Designing a minibinder against a Flavobacteriaceae response regulator

The target was a response regulator from Flavobacteriaceae, possibly a single domain of the full protein. Its site comprised a helix bearing both polar and hydrophobic side chains, a neighbouring strand and the adjoining loops. All structures and binding effects described here were computed, and none was measured.

Target sequence: MLIDDNKIDLFVNQRIIEKYNPEVKTRVFNNGNSALSFLKLLDLKETIESETIPSVILLDINMPEMSGFNFFKEFKQLSTLLKNKIEVYILSSSTSPDDVRKAQNESLCAGYITKPLTVDKLKSLLDKSVNMIQDEPFKKIV

Starting sequence of the 64-residue minibinder: SSELEKVANRPEVKREMERIISSTSSGNPKELLKRGKELLKKRGGTVTRNQAIDVLLEVLEEMQ

A model of the two together, with the target as the first chain:
Amino acid sequence: MLIDDNKIDLFVNQRIIEKYNPEVKTRVFNNGNSALSFLKLLDLKETIESETIPSVILLDINMPEMSGFNFFKEFKQLSTLLKNKIEVYILSSSTSPDDVRKAQNESLCAGYITKPLTVDKLKSLLDKSVNMIQDEPFKKIV
Amino acid sequence: SSELEKVANRPEVKREMERIISSTSSGNPKELLKRGKELLKKRGGTVTRNQAIDVLLEVLEEMQ
């Protein structure tokens, strides 16, 4: 799932994700509120098909109507079942030490990705076969 | 169908529908429900509560 108000970034990032894994289906949302409403409605189902649950969310924090960190306040309210299946990564052009520190202090944030998104950055974060042997308790910043 | 209307009228569902409409500046709850009923006709008209939620999720994705 991609959450970004910039249509050019959404298009480019979908192409990079397709290059990384052409079998991945990508849902796009142009604002955090619509994405959260989708997840909240999905959480109302008695049974949820695992294919309908996004395994990864790429979240831009530089959105004018919702700060990306406010997304986590509502994401926290989702069921434990749904939250345990979803990893949320921040995807931002910001290199601000304050933004990086906020992401590291957010327990529901799995990592921080600096724009531009690349296939190598996706491999570094999502290619679990390489990381299964390593014991790394720290959130990755790429 | 009456099941789609029951689901769409639940306070938690209405809240999320209204939030999406407000953030996209598109349509209204009645238009979304009408679109949902159109999608249900293609599925044979009778649905469970979970299938009604799936129809609403499909309508919401169309608004993006």
């Amino acid at each position: 799932m991609l959450i970004d108000d910039n249509k050019i970034d959404l298009f480019v990032n979908q192409r990079i994700i397709e290059k990384y894994n052409p079998e991945v289906k990508t849902r796009v949302f142009n604002n955090g509120n619509s994405a959260l409403s989708f997840l909240k409605l999905l959480d109302l189902k008695e049974t949820i098909e695992s294919e309908t649950i996004p395994s990864v969310i790429l979240l831009d924090i530089n959105m004018p109507e919702m700060s990306g960190f406010n997304f986590f306040k509502e994401f926290k309210q989702l069921s434990t079942l749904l939250k345990n299946k979803i990893e949320v990564y921040i995807l931002s052009s910001s290199t601000s030490p304050d933004d990086v520190r906020k992401a590291q202090n957010e327990s529901l944030c799995a990592g921080y990705i600096t724009k531009p998104l690349t296939v190598d950055k996706l491999k570094s974060l999502l290619d679990k076969s390489v990381n299964m042997i390593q014991d790394e308790p720290f959130k990755k910043i790429v | 169908s009456s099941e789609l209307e029951k689901v769409a009228n639940r306070p938690e569902v209405k809240r999320e529908m209204e939030r999406i409409i407000s953030s996209t500046s598109s349509g209204n709850p009645k238009e979304l429900l009408k679109r949902g009923k159109e999608l249900l006709k293609k599925r044979g008209g009778t649905v469970t509560r979970n299938q009604a939620i799936d129809v609403l999720l499909e309508v919401l994705e169309e608004m993006q």

At the start, the binder's second helix placed Glu16, Arg19 and Ser23 against polar target residues, including Asn31, Ser37 and Lys40. Its fourth helix laid Ile53 and Leu57 on a hydrophobic stretch formed by target Phe38, Leu41, Leu42 and Leu44, while binder Asp54 and Glu61 formed salt bridges with target Lys45 and Arg27, respectively. Each design was made by mutating the parent sequence, meaning the best binder so far, and was compared with it.

1. Mutating arginine 49 to histidine left computed binding about the same. In the fourth helix, Arg49 had only grazed target Glu46, whereas the histidine ring packed against it. Elsewhere, binder Asn50 gained a hydrogen bond to the backbone of target Thr47, and binder Arg19 exchanged its hydrogen bond to target Ser37 for one to Asn33. These changes brought no clear advantage, and the parent sequence was retained.

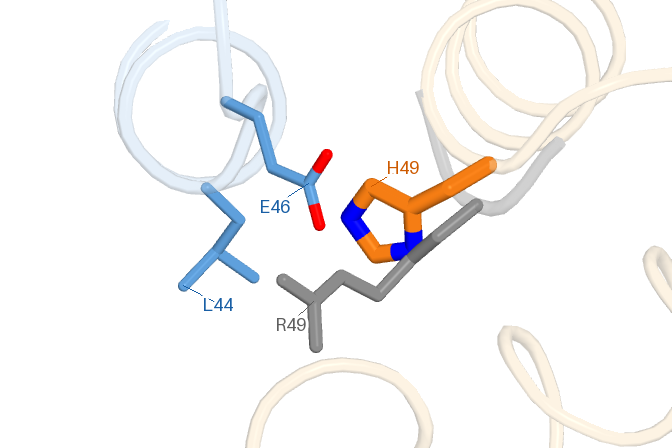
Arginine 49 to histidine beside target Leu44 and Glu46, with the old side chain gray, the new one orange and target residues blue, as in all close-ups. Only one of the repeated predictions is pictured each time, with dashes for its possible hydrogen bonds; the text follows the consensus of the predictions, so the two can differ.

2. Changing isoleucine 20 to leucine was expected to hurt binding. Ile20, in the second helix, had packed on target Ser37, but the mutant could not be placed reliably on the target. Since the two side chains are isomers, the position of the branch may have mattered. Ile20 stayed.

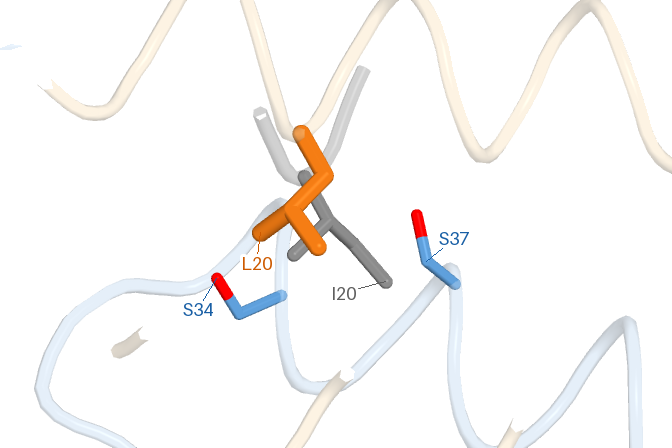
Isoleucine 20 to leucine near target Ser34 and Ser37.

3. With leucine 57 changed to tyrosine, computed binding went down sharply. Leu57 had nestled against target Phe38, Leu41 and Leu42, and no dependable model of the mutant complex emerged. A broad, rigid ring probably fitted this patch poorly, and the mutation was dropped.

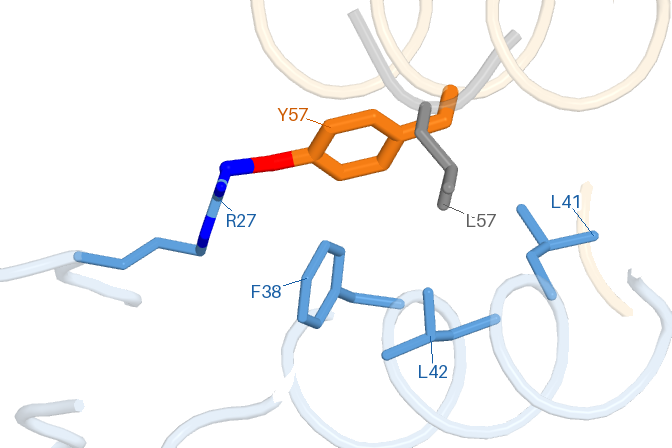
Leucine 57 to tyrosine with target Arg27, Phe38, Leu41 and Leu42.

4. This design combined glutamate 12 to arginine, arginine 49 to lysine and aspartate 54 to glutamate, and computed binding went down. In the parent sequence, Glu12 packed on target Leu44, Arg49 brushed Glu46 and Asp54 paired with Lys45. The mutations reversed the charge at position 12 and altered side-chain shape or reach at the others. The mutant's placement was uncertain and no single cause could be identified. None was kept.

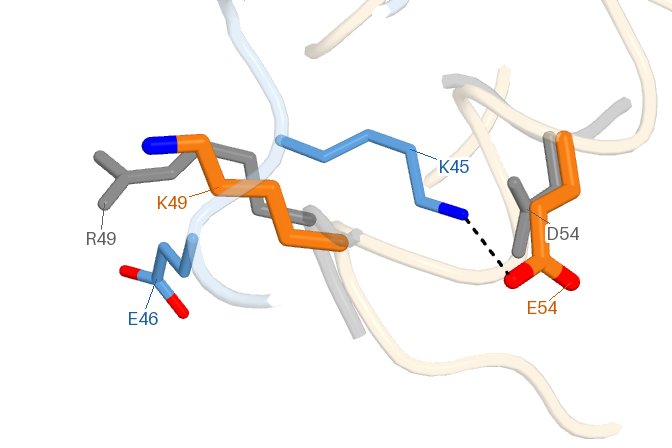
Aspartate 54 to glutamate and arginine 49 to lysine beside target Lys45 and Glu46.

5. Shortening glutamate 16 to aspartate was expected to hurt binding. From the second helix, Glu16 had hydrogen-bonded to target Ser37, formed a salt bridge with Lys40 and packed against Leu41. Aspartate preserves the charge but may have lacked the reach to serve all these partners. Its contacts could not be modelled with confidence, and Glu16 remained.

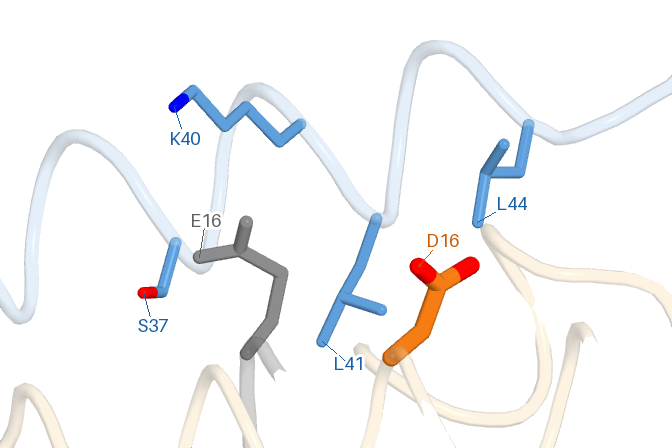
Glutamate 16 to aspartate, overlaid on the parent's pose, with target Ser37, Lys40, Leu41 and Leu44.

6. Glutamate 16 to aspartate, leucine 57 to isoleucine and glutamate 61 to tyrosine together left computed binding essentially unchanged. Asp16 kept the salt bridge to target Lys40, but lost Ser37 and Leu41 and lay near the like charge of Glu74. Ile57 covered the same hydrophobic patch as leucine. Tyr61 gave up the salt bridge and instead packed along target Arg27, Val28 and Phe29. Because Asp16 alone had been unfavorable, one or both accompanying mutations apparently compensated. The parent sequence stood.

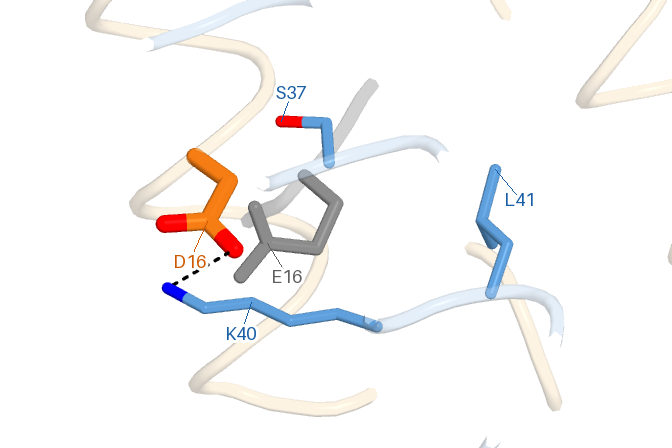
Glutamate 16 to aspartate beside target Ser37, Lys40 and Leu41.

7. Computed binding went down when arginine 19 to tyrosine, serine 23 to tyrosine and glutamate 61 to aspartate were combined. Arg19 had hydrogen-bonded to target Ser37 and the Asn33 backbone and paired with Glu74, while Ser23 had bonded to target Asn31 and Ser34. Bulky rings may have disrupted this polar network, or the shorter Asp61 may have fallen short of target Arg27. No reliable pose was available to distinguish these possibilities, and the design was set aside.

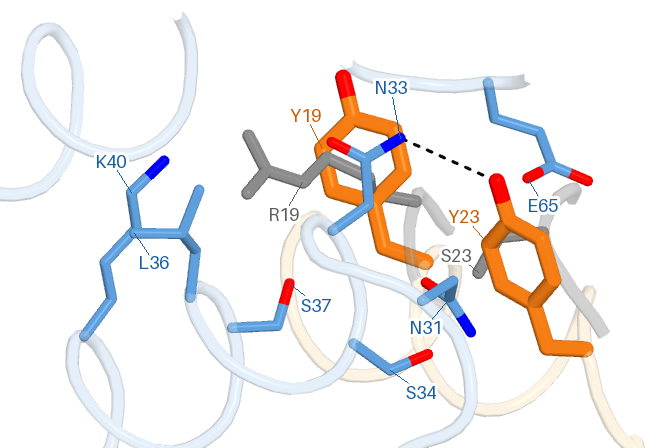
Arginine 19 to tyrosine and serine 23 to tyrosine near target Asn31, Asn33, Ser34, Ser37 and Lys40.

8. The mutation of glutamine 64 to histidine was expected to hurt binding. Gln64, the binder's last residue, had rested on target Phe29. A ring might seem a suitable partner for phenylalanine, yet the complex became uncertain. The contacts did not explain why, and glutamine was retained.

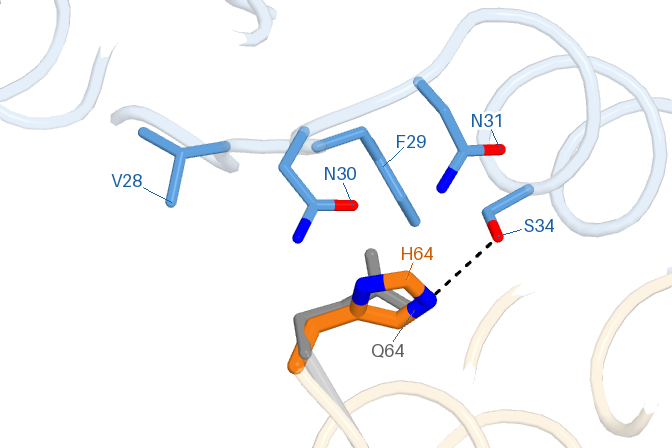
Glutamine 64 to histidine near target Val28, Phe29, Asn30, Asn31 and Ser34.

9. On changing arginine 19 to histidine, computed binding went down. The long, positive arginine had reached target Asn33, Ser37 and Glu74, whereas the shorter, largely neutral histidine only skimmed Ser37. Losing the hydrogen bonds and salt bridge probably outweighed a new bond from binder Asn50 to the backbone of target Thr47. Arg19 stayed.

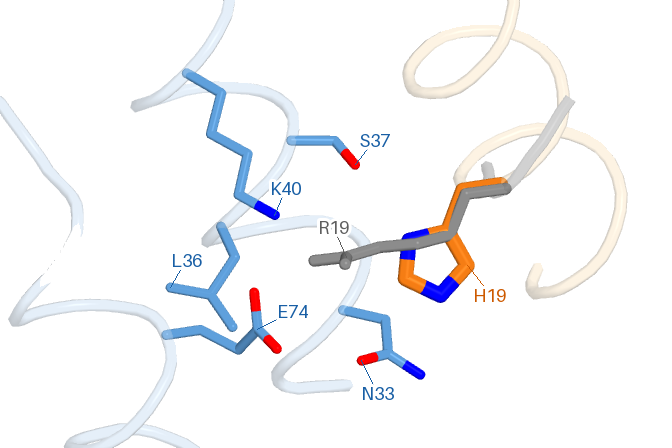
Arginine 19 to histidine with target Asn33, Ser37, Lys40 and Glu74.

10. Replacing glutamate 16 with asparagine was expected to hurt binding. Asparagine is shorter and neutral, so it could not reproduce the salt bridge with target Lys40, and the mutant had no well-defined placement. Aspartate had also been unfavorable despite its charge, which suggested that length mattered here. The mutation was not kept.

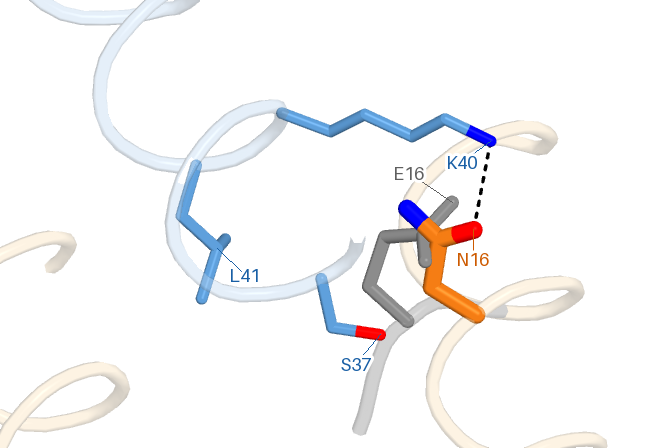
Glutamate 16 to asparagine beside target Ser37, Lys40 and Leu41.

11. Leucine 57 to glutamine, leucine 60 to tyrosine and glutamate 61 to lysine were made together in the fourth helix, and computed binding went down. Gln57 hydrogen-bonded to the backbone of target Phe38 and still packed on Phe38 and Leu41, but lost Leu42. Leu60 had made no stable contact, whereas Tyr60 lay against target Ser34, Ser37 and Leu41 and bonded to Ser37. Lys61 lost hold of the target altogether. The binder shifted, bringing its Pro29 and Lys30 onto target Leu44 and drawing its Glu16 away from target Ser37. The new contacts apparently did not repay the lost salt bridge and the added polarity on a hydrophobic patch. The parent sequence was unchanged.

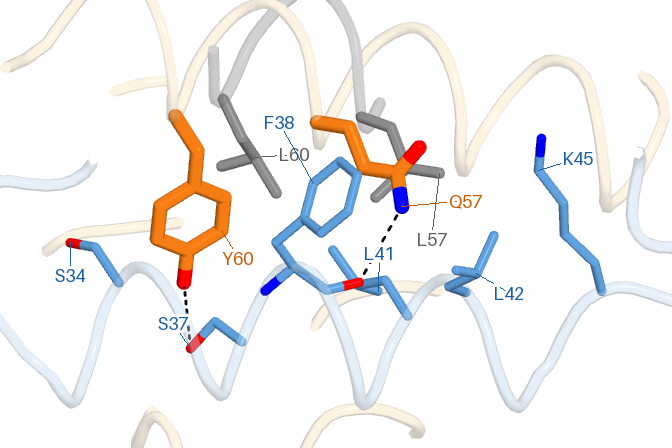
Leucine 57 to glutamine and leucine 60 to tyrosine with target Ser34, Ser37, Phe38, Leu41 and Leu42.

12. The combination of valine 13 to glutamate, isoleucine 20 to asparagine and leucine 60 to tryptophan was expected to hurt binding greatly. Val13 had packed on target Leu41 and Ile20 on Ser37, while Leu60 had no lasting partner. Polar groups at the hydrophobic positions, or the bulk of tryptophan, could have disturbed the interface or the binder's own fold. No trustworthy complex was obtained, and all were discarded.

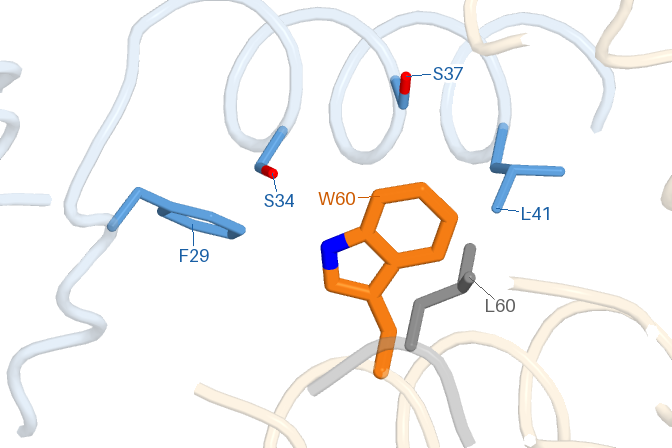
Leucine 60 to tryptophan near target Phe29, Ser34, Ser37 and Leu41.

13. With isoleucine 20 to leucine, isoleucine 53 to lysine and glutamine 64 to lysine, computed binding went down steeply. The original residues had packed on target Ser37, on Leu44 and Lys45, and on Phe29, respectively, and the mutant's contacts were unresolved. Leu20 alone had cost less, so one or both lysines probably added to the damage. Lys53, for instance, would have put a positive charge beside target Lys45. The design was abandoned.

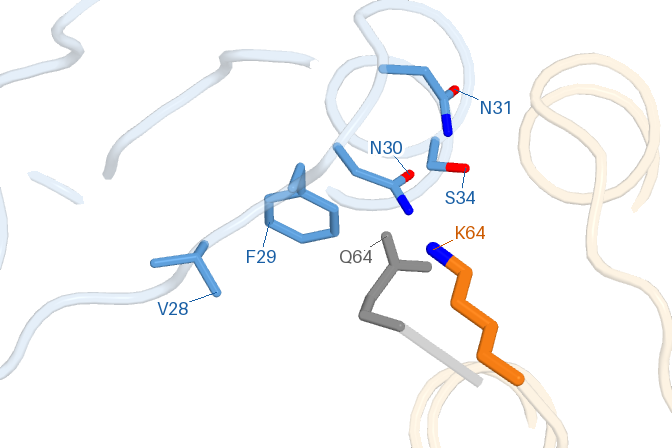
Glutamine 64 to lysine, overlaid on the parent's pose, near target Val28, Phe29, Asn30 and Ser34.

14. Mutating leucine 60 to aspartate was expected to hurt binding. Leu60 had no persistent target contact to lose, and the mutant's position was uncertain. Aspartate may have destabilized the fourth helix or brought a charge too near the hydrophobic patch. Leucine remained.

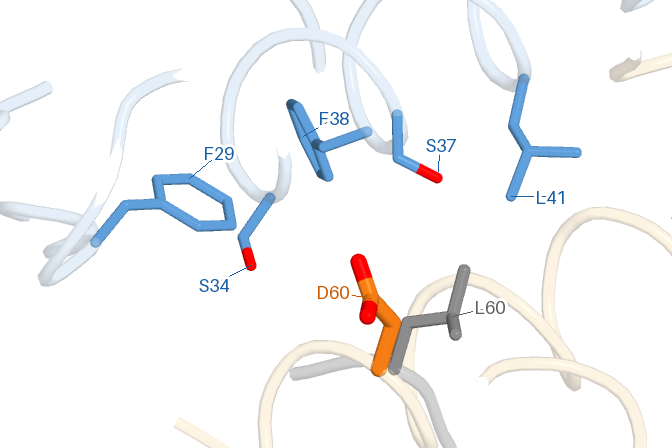
Leucine 60 to aspartate near target Ser34, Ser37, Phe38 and Leu41.

15. For leucine 57 to phenylalanine, computed binding went down by a large margin. Leucine's packing on target Phe38, Leu41 and Leu42 gave way to a complex that could not be modelled reliably. Phenylalanine lacks tyrosine's hydroxyl yet fared similarly, pointing to the ring itself as the difficulty. It was not adopted.

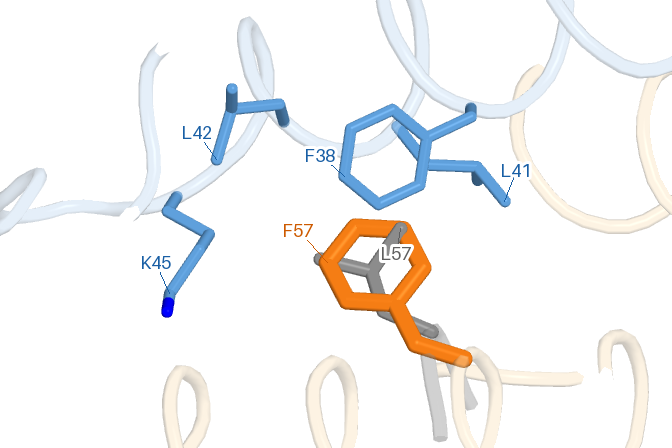
Leucine 57 to phenylalanine with target Phe38, Leu41, Leu42 and Lys45.

16. Changing leucine 57 to methionine was expected to help binding. Met57 kept the packing on target Phe38, Leu41 and Leu42, while binder Ile53 gained target Leu41, binder Leu60 reached target Ser37 and binder Asn50 bonded to the target's Thr47 backbone. Hydrogen bonds from binder Arg19 and Ser23 to target Ser37 and Asn31 were lost. The flexible, unbranched methionine probably let the fourth helix settle more closely. This design became the parent sequence.

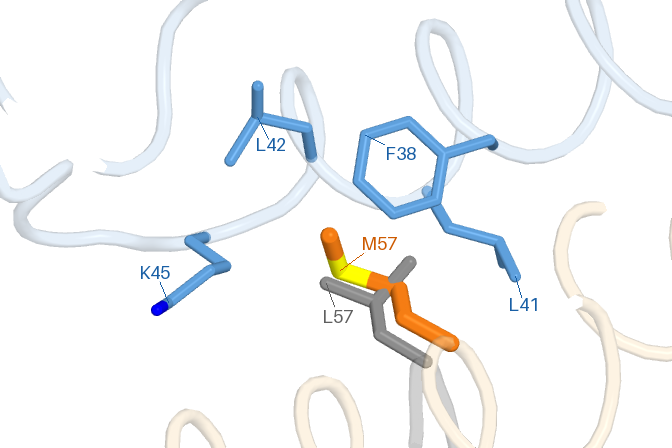
Leucine 57 to methionine with target Phe38, Leu41, Leu42 and Lys45.

17. When glutamate 16 was mutated to tryptophan in the Met57 parent sequence, computed binding went down. Trp16 packed on target Ser37 and Lys40 but lacked glutamate's hydrogen bond to Ser37 and its contact with Leu41. Binder Arg10 and Leu56 gained packing on target Leu44 and Leu41, while binder Glu61 lost packing on target Arg27. The ring apparently could not replace a long side chain with a polar tip, and Glu16 stayed.

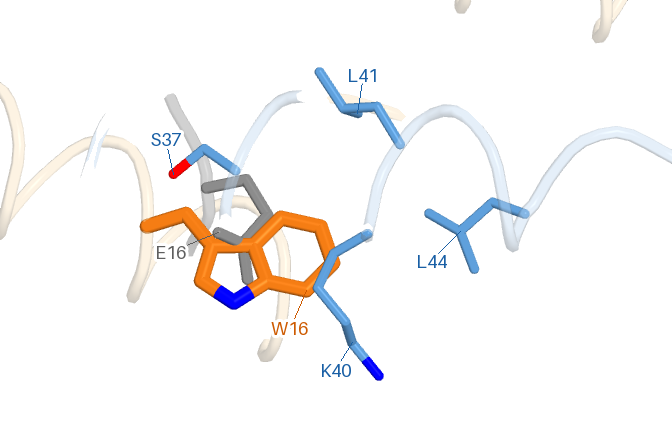
Glutamate 16 to tryptophan beside target Ser37, Lys40, Leu41 and Leu44.

18. Serine 22 to lysine, serine 26 to proline and glutamate 58 to arginine were together expected to help binding greatly. None of the original residues had held a stable target contact, nor did Lys22 or Arg58. Pro26, in the loop before the third helix, packed on target Asn33 and hydrogen-bonded through its backbone to Lys40. Binder Pro29 met target Lys40 and Leu44, and binder Lys30 also reached Leu44. Meanwhile binder Glu12 and Val13 lost their packing, and Glu16 its hydrogen bond. Proline may have stiffened the loop in a useful shape, but the charge changes could also have contributed, and no mutation was tested alone. All were carried forward.

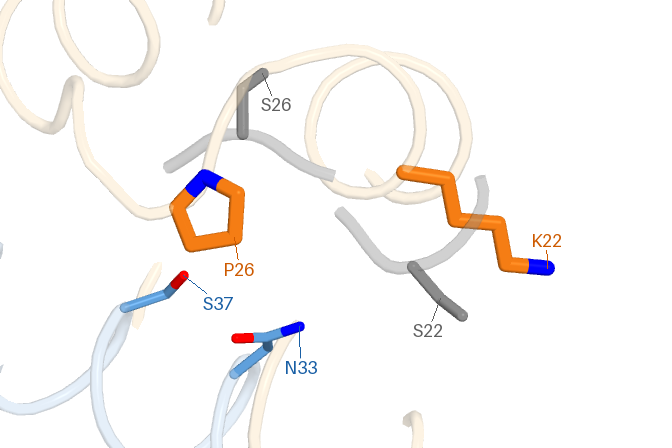
Serine 26 to proline and serine 22 to lysine near target Asn33 and Ser37, with the old binder overlaid on the new pose.

Design 18 was the best overall, carrying Lys22, Pro26, Met57 and Arg58. Its interface was modelled with confidence, and its predicted binding was far better than that of the starting design.

Final sequence: SSELEKVANRPEVKREMERIIKSTSPGNPKELLKRGKELLKKRGGTVTRNQAIDVLMRVLEEMQ

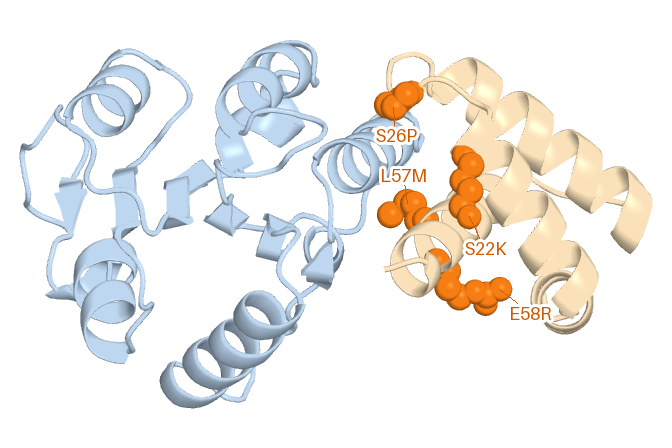
The final complex, with the target pale blue, the binder pale orange and side chains that differ from the start as orange spheres.

The predictions favored a binder that covered target Phe38, Leu41, Leu42 and Leu44 with nonaromatic hydrophobic side chains. Methionine was preferred at binder position 57, supported by Leu32, Ile53, Leu56 and Leu60. Around this core, the final model paired acidic binder Asp54 and Glu61 with target Lys45 and Arg27. Binder Gln64 hydrogen-bonded to target Ser34 and the Asn30 backbone, and binder Arg49 to the target's Leu44 backbone. Binder Pro26, Pro29 and Lys30 covered the edge formed by target Asn33, Lys40 and Leu44, an arrangement obtained with Lys22 and Arg58 also present.

The predictions disfavored phenylalanine or tyrosine at binder position 57, aspartate at 60 and histidine at 64. While the second helix faced the target, they also favored keeping the binder's long, charged Glu16 and Arg19 and its Ile20, although these were absent from the final interface. Above all, they favored a hydrophobic side chain supple enough to fit the target's central patch, bordered by complementary charges.